The target is a YlxR domain-containing protein from Bacillota, or possibly one domain of it. Its binding site is rich in arginine and lysine, with methionine, valine and tyrosine offering nonpolar surface among the charges.

Target sequence: MARVKKIPLRMCVGCQEMHPKKEMLRVVRTPDGQILLDPTGKKSGRGAYVCRNVTCLQQAVKARRLERALGQPVSPEVLAALEAGVVS

Starting design, a helical minibinder of 89 residues: QHLSREEQIDIAERIARELAKQGRDGDANDLLDVIEELSEKEANFFFKQYRKFGGLKNIRKILKVFKFFKRYGLFNPKLVEKELKKVLQ

All structures and changes in binding described here come from computation, and none has been measured experimentally.

The first variant has isoleucine in place of Asp25 and phenylalanine in place of Asn29, both in the binder's second helix. Predicted affinity decreases sharply. In the starting design, Asp25 lies against target Val13 and hydrogen bonds to Gln16, while Asn29 sits among target Arg10, Met11 and Tyr49, hydrogen bonding to the Met11 backbone. The variant cannot be placed reliably on the target, so neither mutation can be singled out.

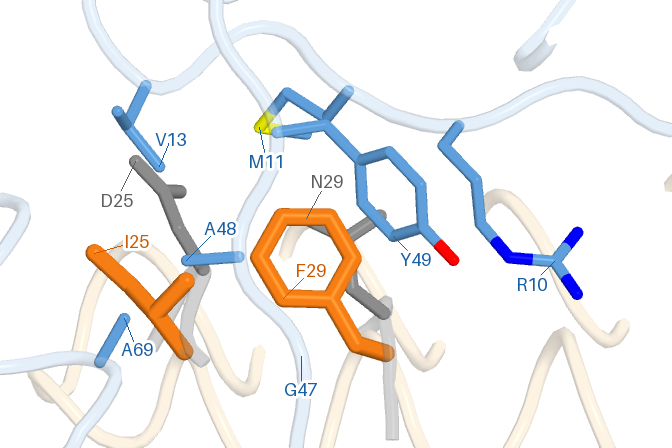
Isoleucine in place of Asp25 and phenylalanine in place of Asn29 near target Arg10, Met11, Val13 and Tyr49, with old side chains gray, new ones orange and target residues blue. Dashes in these pictures mark polar contacts in a single prediction; the text counts only contacts that most of the models share.

Tryptophan in place of Asp30, on the same helix, is predicted to be neutral. A salt bridge to target Arg46 gives way to packing against that arginine, perhaps an even trade. The starting design is retained.

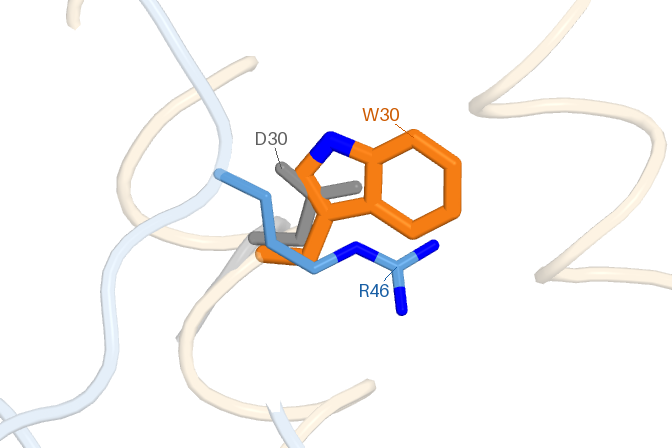
Tryptophan in place of Asp30, beside target Arg46.

With isoleucine in place of Glu13, in the first helix, the modelled interaction gets weaker. Glu13 rests on target Met18, whereas isoleucine meets target Ile7. Binder Arg5 and Ile9 pick up contacts near the target's N terminus, but binder Arg17 and Leu32 both leave Met18, and Leu32 loses its backbone hydrogen bond to target Arg10. The gains apparently fail to cover these losses.

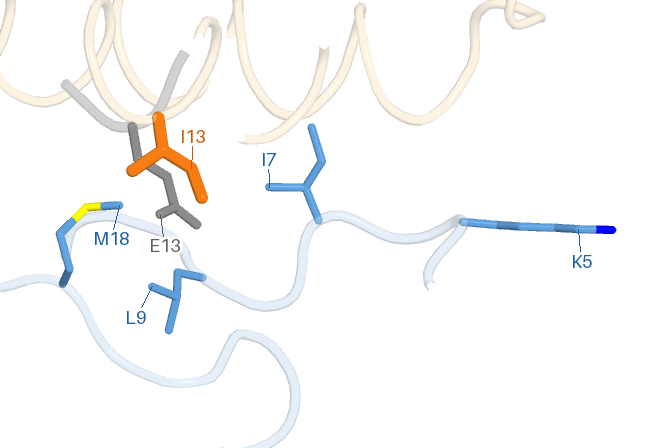
Isoleucine in place of Glu13, with target Lys5, Ile7, Leu9 and Met18.

Isoleucine in place of Asp25, now alone, is predicted to be beneficial. It gives up the hydrogen bond to target Gln16 but nestles against Met11, Val13 and Gln16, a largely nonpolar patch that probably suits a hydrocarbon better than a carboxylate. This variant becomes the best design so far, and it points to Phe29 as the likely problem in the first variant.

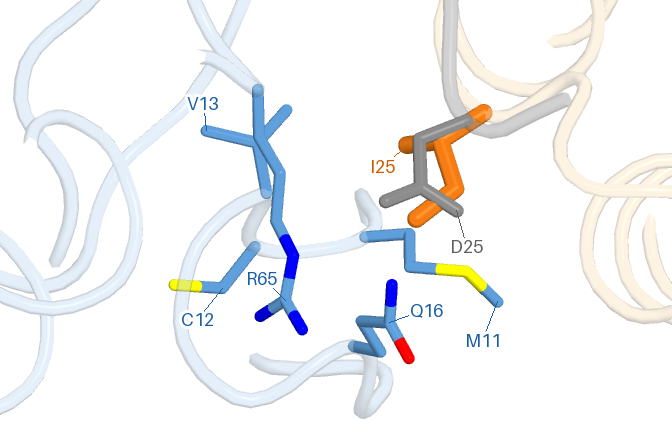
Isoleucine in place of Asp25, among target Met11, Val13 and Gln16.

Leucine in place of Glu13, together with glycine in place of Leu32 in the second helix, is expected to hurt. Position 13 moves from target Met18 to Leu9. Gly32 keeps the backbone hydrogen bond to target Arg10 but has no side chain to cover Arg10 and Met18, and binder Ile25 slips off target Val13. Lost packing is a plausible cause, as is glycine's tendency to loosen helices, though the two mutations are not separated.

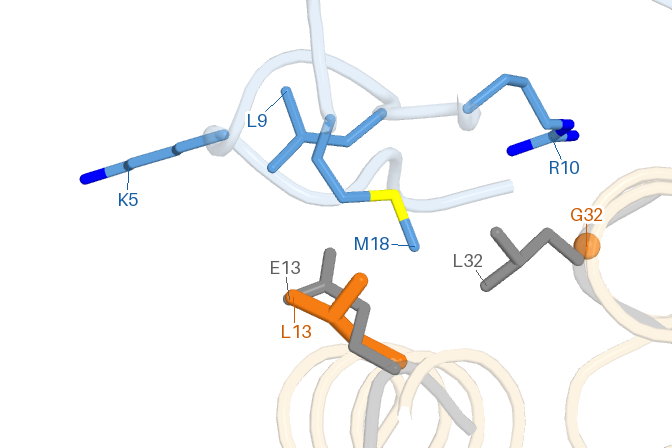
Leucine in place of Glu13 and glycine in place of Leu32, near target Leu9, Arg10 and Met18.

The next variant has leucine in place of Glu6 and glycine in place of Ala20, both in the first helix. Predicted affinity increases. Glu6 only grazes target Arg3, whereas leucine settles against target Val4. Gly20 gives up most of alanine's contact with target Met11, and binder Glu13 gains packing on target Leu9. The new nonpolar contact may explain the gain, but neither mutation is tested alone. Both join Ile25 in the best design so far.

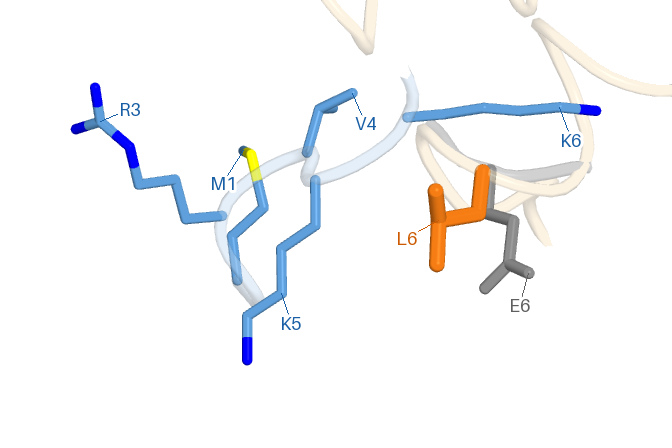
Leucine in place of Glu6, with target Arg3, Val4 and Lys5.

Alanine in place of Arg17, also in the first helix, leaves predicted affinity about the same. The arginine leans on target Met18, while alanine just brushes target Met11. That packing seems dispensable, but removing it brings no advantage, and Arg17 stays.

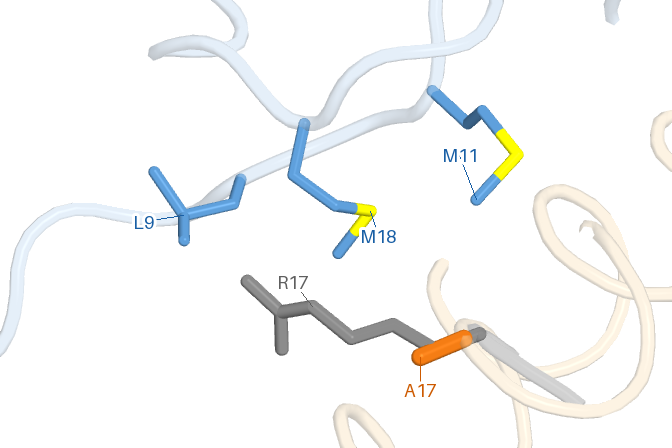
Alanine in place of Arg17, near target Leu9, Met11 and Met18.

A variant with serine in place of Ile25 is expected to be a weaker binder. Serine still reaches target Met11 but no longer covers Val13 or Gln16, which supports the idea that this patch favors a larger, nonpolar side chain.

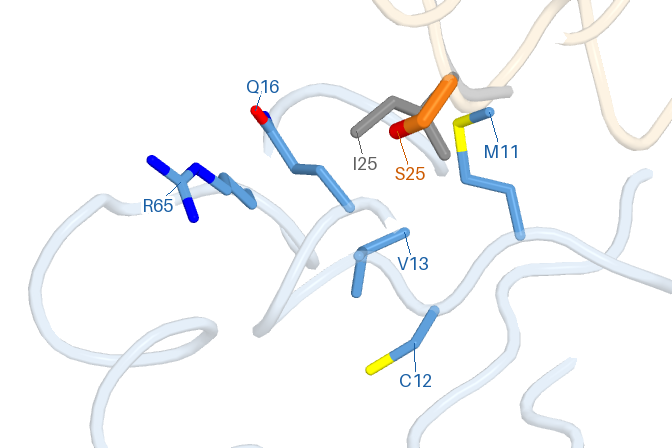
Serine in place of Ile25, facing target Met11, Val13 and Gln16.

Serine in place of Asp30 makes little difference to the modelled interaction. Both the salt bridge and the packing with target Arg46 disappear, leaving only a glancing contact. Binder Asp27 also pairs with this arginine, which may make Asp30 redundant. The mutation is not carried forward.

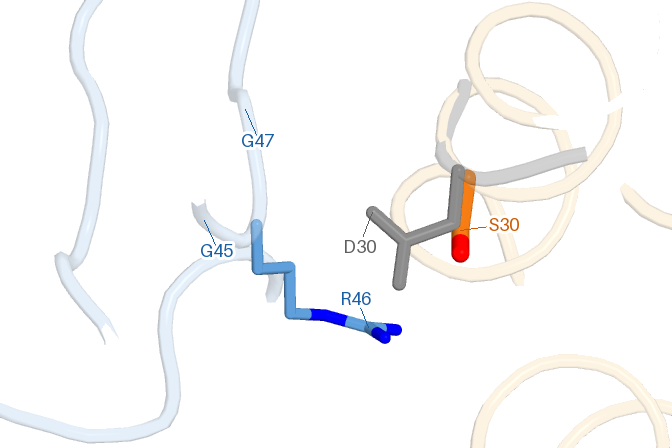
Serine in place of Asp30, beside target Gly45, Arg46 and Gly47.

Leucine in place of both Ala16 in the first helix and Asp33 in the second is predicted to be strongly deleterious. Asp33 forms salt bridges with target Arg10 and Arg26 and hydrogen bonds to Tyr49, while Leu33 hardly reaches Arg10. The binder shifts: its Leu16 meets target Met18 and its Ala28 meets Met11, but its Asp10 and Glu13 lose their salt bridges to target Lys6. Loss of the Asp33 network is a likely cause, although the added bulk at position 16 may contribute.

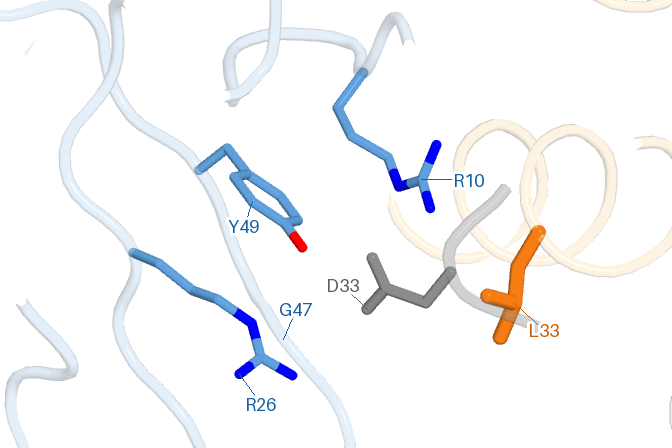
Leucine in place of Asp33, with target Arg10, Arg26 and Tyr49.

Methionine in place of Ile25 is expected neither to help nor to hurt. It covers target Met11, Val13 and Gln16 as isoleucine does, and extends to Arg65. Covering the patch appears to be enough, with nothing gained from the longer reach, so Ile25 is kept.

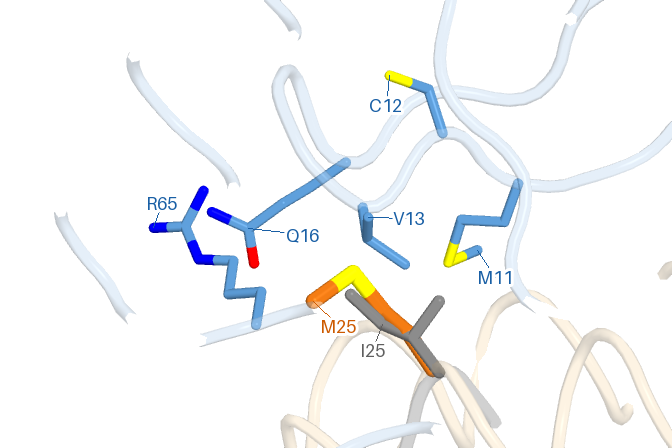
Methionine in place of Ile25, among target Met11, Val13, Gln16 and Arg65.

With tyrosine in place of Leu32, the modelled interaction gets much weaker. The ring keeps leucine's contacts with target Arg10 and Met18 and adds Leu9, but binder Glu13 loses its hold on both Leu9 and Met18. The larger side chain may be crowding out its neighbor, so an added contact need not mean a better fit.

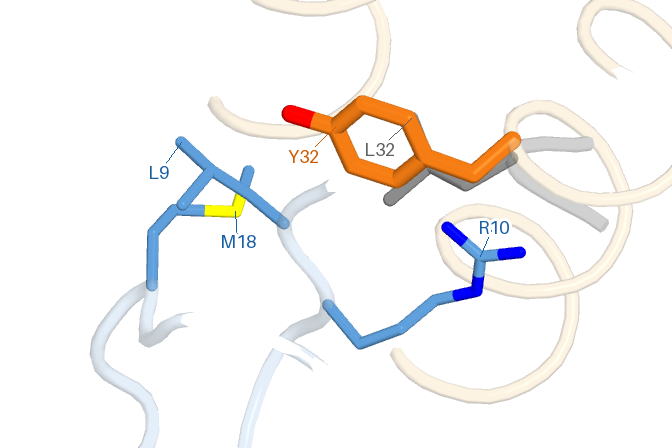
Tyrosine in place of Leu32, against target Leu9, Arg10 and Met18.

In the fourth helix, serine in place of Arg60 with alanine in place of Lys67 is predicted to be neutral. Arg60 puts a positive charge near target Arg46, while Lys67 and both new residues make no lasting contact with the target. Any repulsion relieved seems unimportant, and neither mutation is kept.

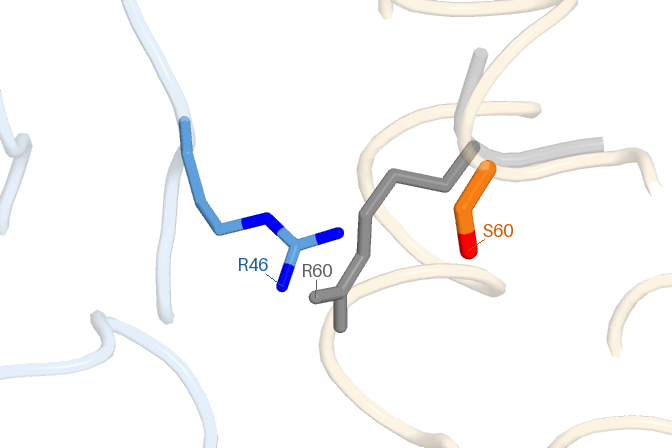
Serine in place of Arg60, shown with target Arg46.

Tryptophan in place of Asp33 decreases predicted affinity. The salt bridges to target Arg10 and Arg26 and the hydrogen bond to Tyr49 are gone, and the indole only skims Arg10. Binder Asn29 also parts from target Tyr49, and binder Glu13 from target Leu9. This single mutation suggests that the paired arginines favor a compact, negatively charged partner.

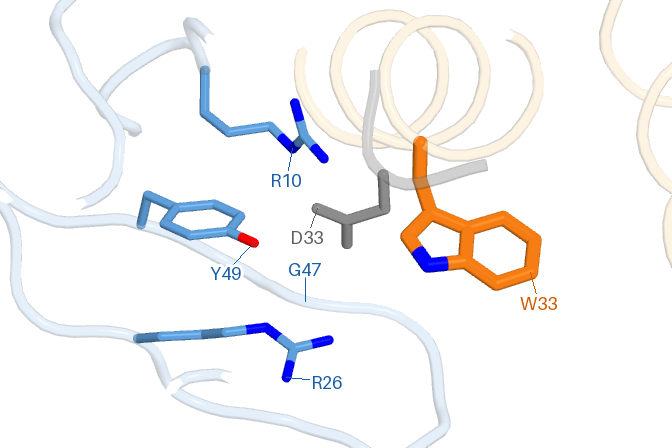
Tryptophan in place of Asp33, near target Arg10, Arg26 and Tyr49.

A variant with tryptophan in place of both Ile9 in the first helix and Gly26 in the second is expected to be a far weaker binder. Position 9 trades target Val4 for Lys6. Trp26 presses against target Arg46 and Ala69, which glycine scarcely contacts, and binder Asp27 and Asp30 both lose their salt bridges to Arg46. The ring may push that arginine away from its partners, though the change at position 9 could also matter.

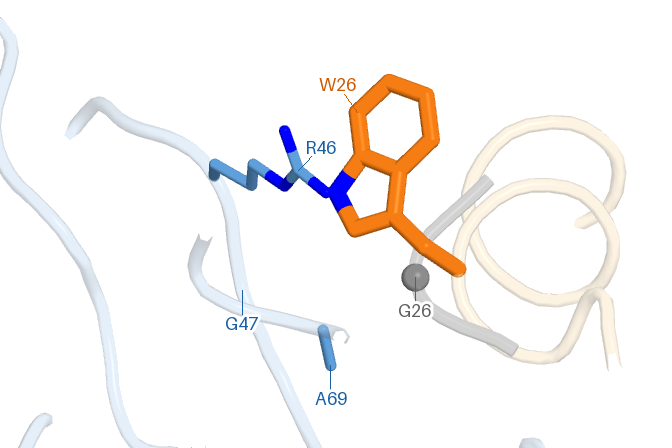
Tryptophan in place of Gly26, with target Arg46, Gly47 and Ala69.

Valine in place of Gly20, combined with glutamine in place of Asn29, causes a large decrease in predicted affinity. Val20 now lies against target Met11, while Gln29 keeps the hydrogen bond to that residue's backbone but no longer packs against it. Binder Glu13 leaves target Leu9 and Met18, and binder Ile25 leaves target Val13. Two larger side chains around Met11 may prop the neighboring surfaces apart.

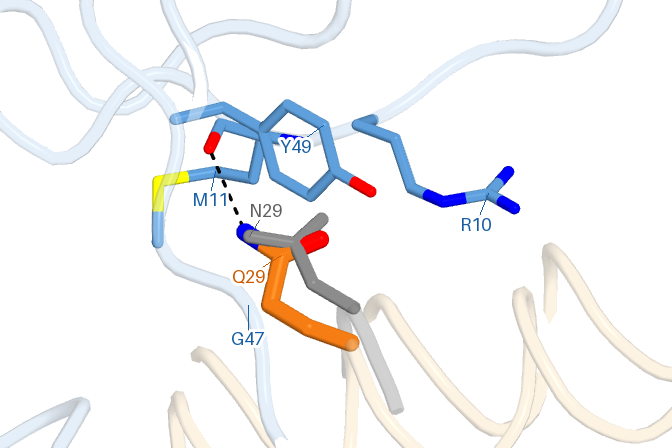
Glutamine in place of Asn29, among target Arg10, Met11 and Tyr49.

Leucine in place of both Asn29 and Glu40, the latter in the third helix, is expected to hurt badly. Leu29 still touches target Arg10 and Tyr49 but loses the packing and backbone hydrogen bond with Met11. Binder Asp33 loses its bonds to target Arg26 and Tyr49, and binder Asp27 its salt bridge to target Arg46. Position 40 gives up only a faint contact with target Met1, so position 29 is the likelier cause.

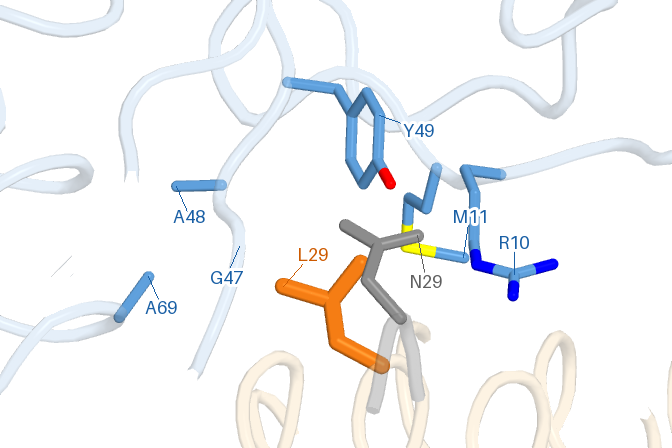
Leucine in place of Asn29, facing target Arg10, Met11 and Tyr49.

With threonine in place of Asp30, predicted affinity is essentially unchanged. A hydrogen bond to target Arg46 replaces the salt bridge and packing. As with tryptophan and serine, the charge here appears optional, and the best design so far stands.

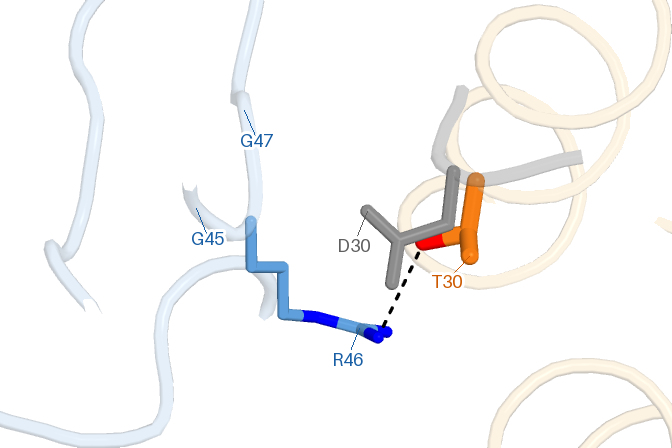
Threonine in place of Asp30, beside target Gly45, Arg46 and Gly47.

Lysine in place of Asn29 with glutamate in place of Asp33 is predicted to be highly deleterious. No dependable bound arrangement emerges, so there are no new contacts to explain the result. Lysine would bring a positive charge near target Arg10, and glutamate may be too long to reproduce aspartate's bonds to target Arg10, Arg26 and Tyr49, but both ideas are conjecture.

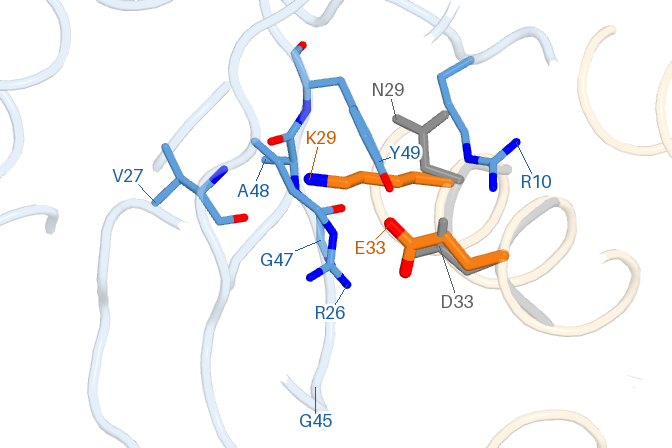
Lysine in place of Asn29 and glutamate in place of Asp33, laid onto the earlier design's pose near target Arg10, Arg26 and Tyr49.

The best design overall has leucine in place of Glu6, glycine in place of Ala20 and isoleucine in place of Asp25. It is expected to be a stronger binder than the starting design, and its interface is modelled with confidence.

Final sequence: QHLSRLEQIDIAERIARELGKQGRIGDANDLLDVIEELSEKEANFFFKQYRKFGGLKNIRKILKVFKFFKRYGLFNPKLVEKELKKVLQ

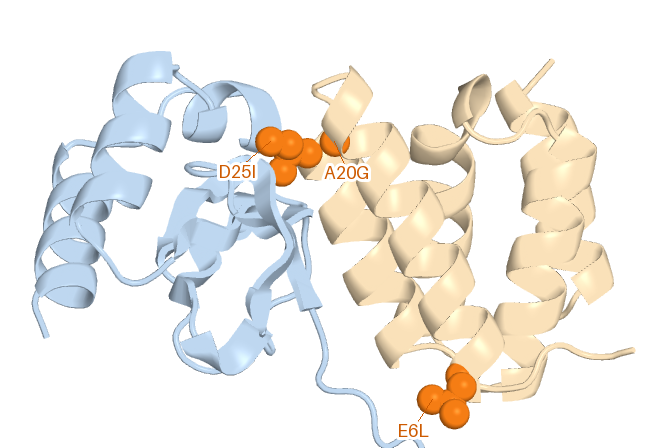
The whole final complex, with the target pale blue, the binder pale orange and the side chains that differ from the start as orange spheres.

Against this target, the predictions favor a closely fitted polar center on the binder's second helix. Asn29 hydrogen bonds to the backbone of target Met11, and Asp33 engages target Arg10, Arg26 and Tyr49. Every variant that changes either fares worse, although only Asp33 is mutated alone.

Around this center, they favor medium-sized nonpolar side chains: isoleucine or methionine at binder position 25 over target Met11 and Val13, and leucine at 32 against target Arg10 and Met18. On the first helix, they favor leucine at 6 against target Val4, tested only together with glycine at 20, and keeping Glu13, which pairs with target Lys6 and lies across Leu9 and Met18. Binder positions 17, 30, 60 and 67 tolerate the substitutions tried. The predictions argue against a small polar residue at 25, a hydrophobic one at 33, tyrosine at 32 and the pair of tryptophans at 9 and 26, and more generally against bulk that gains a contact at the expense of its neighbors.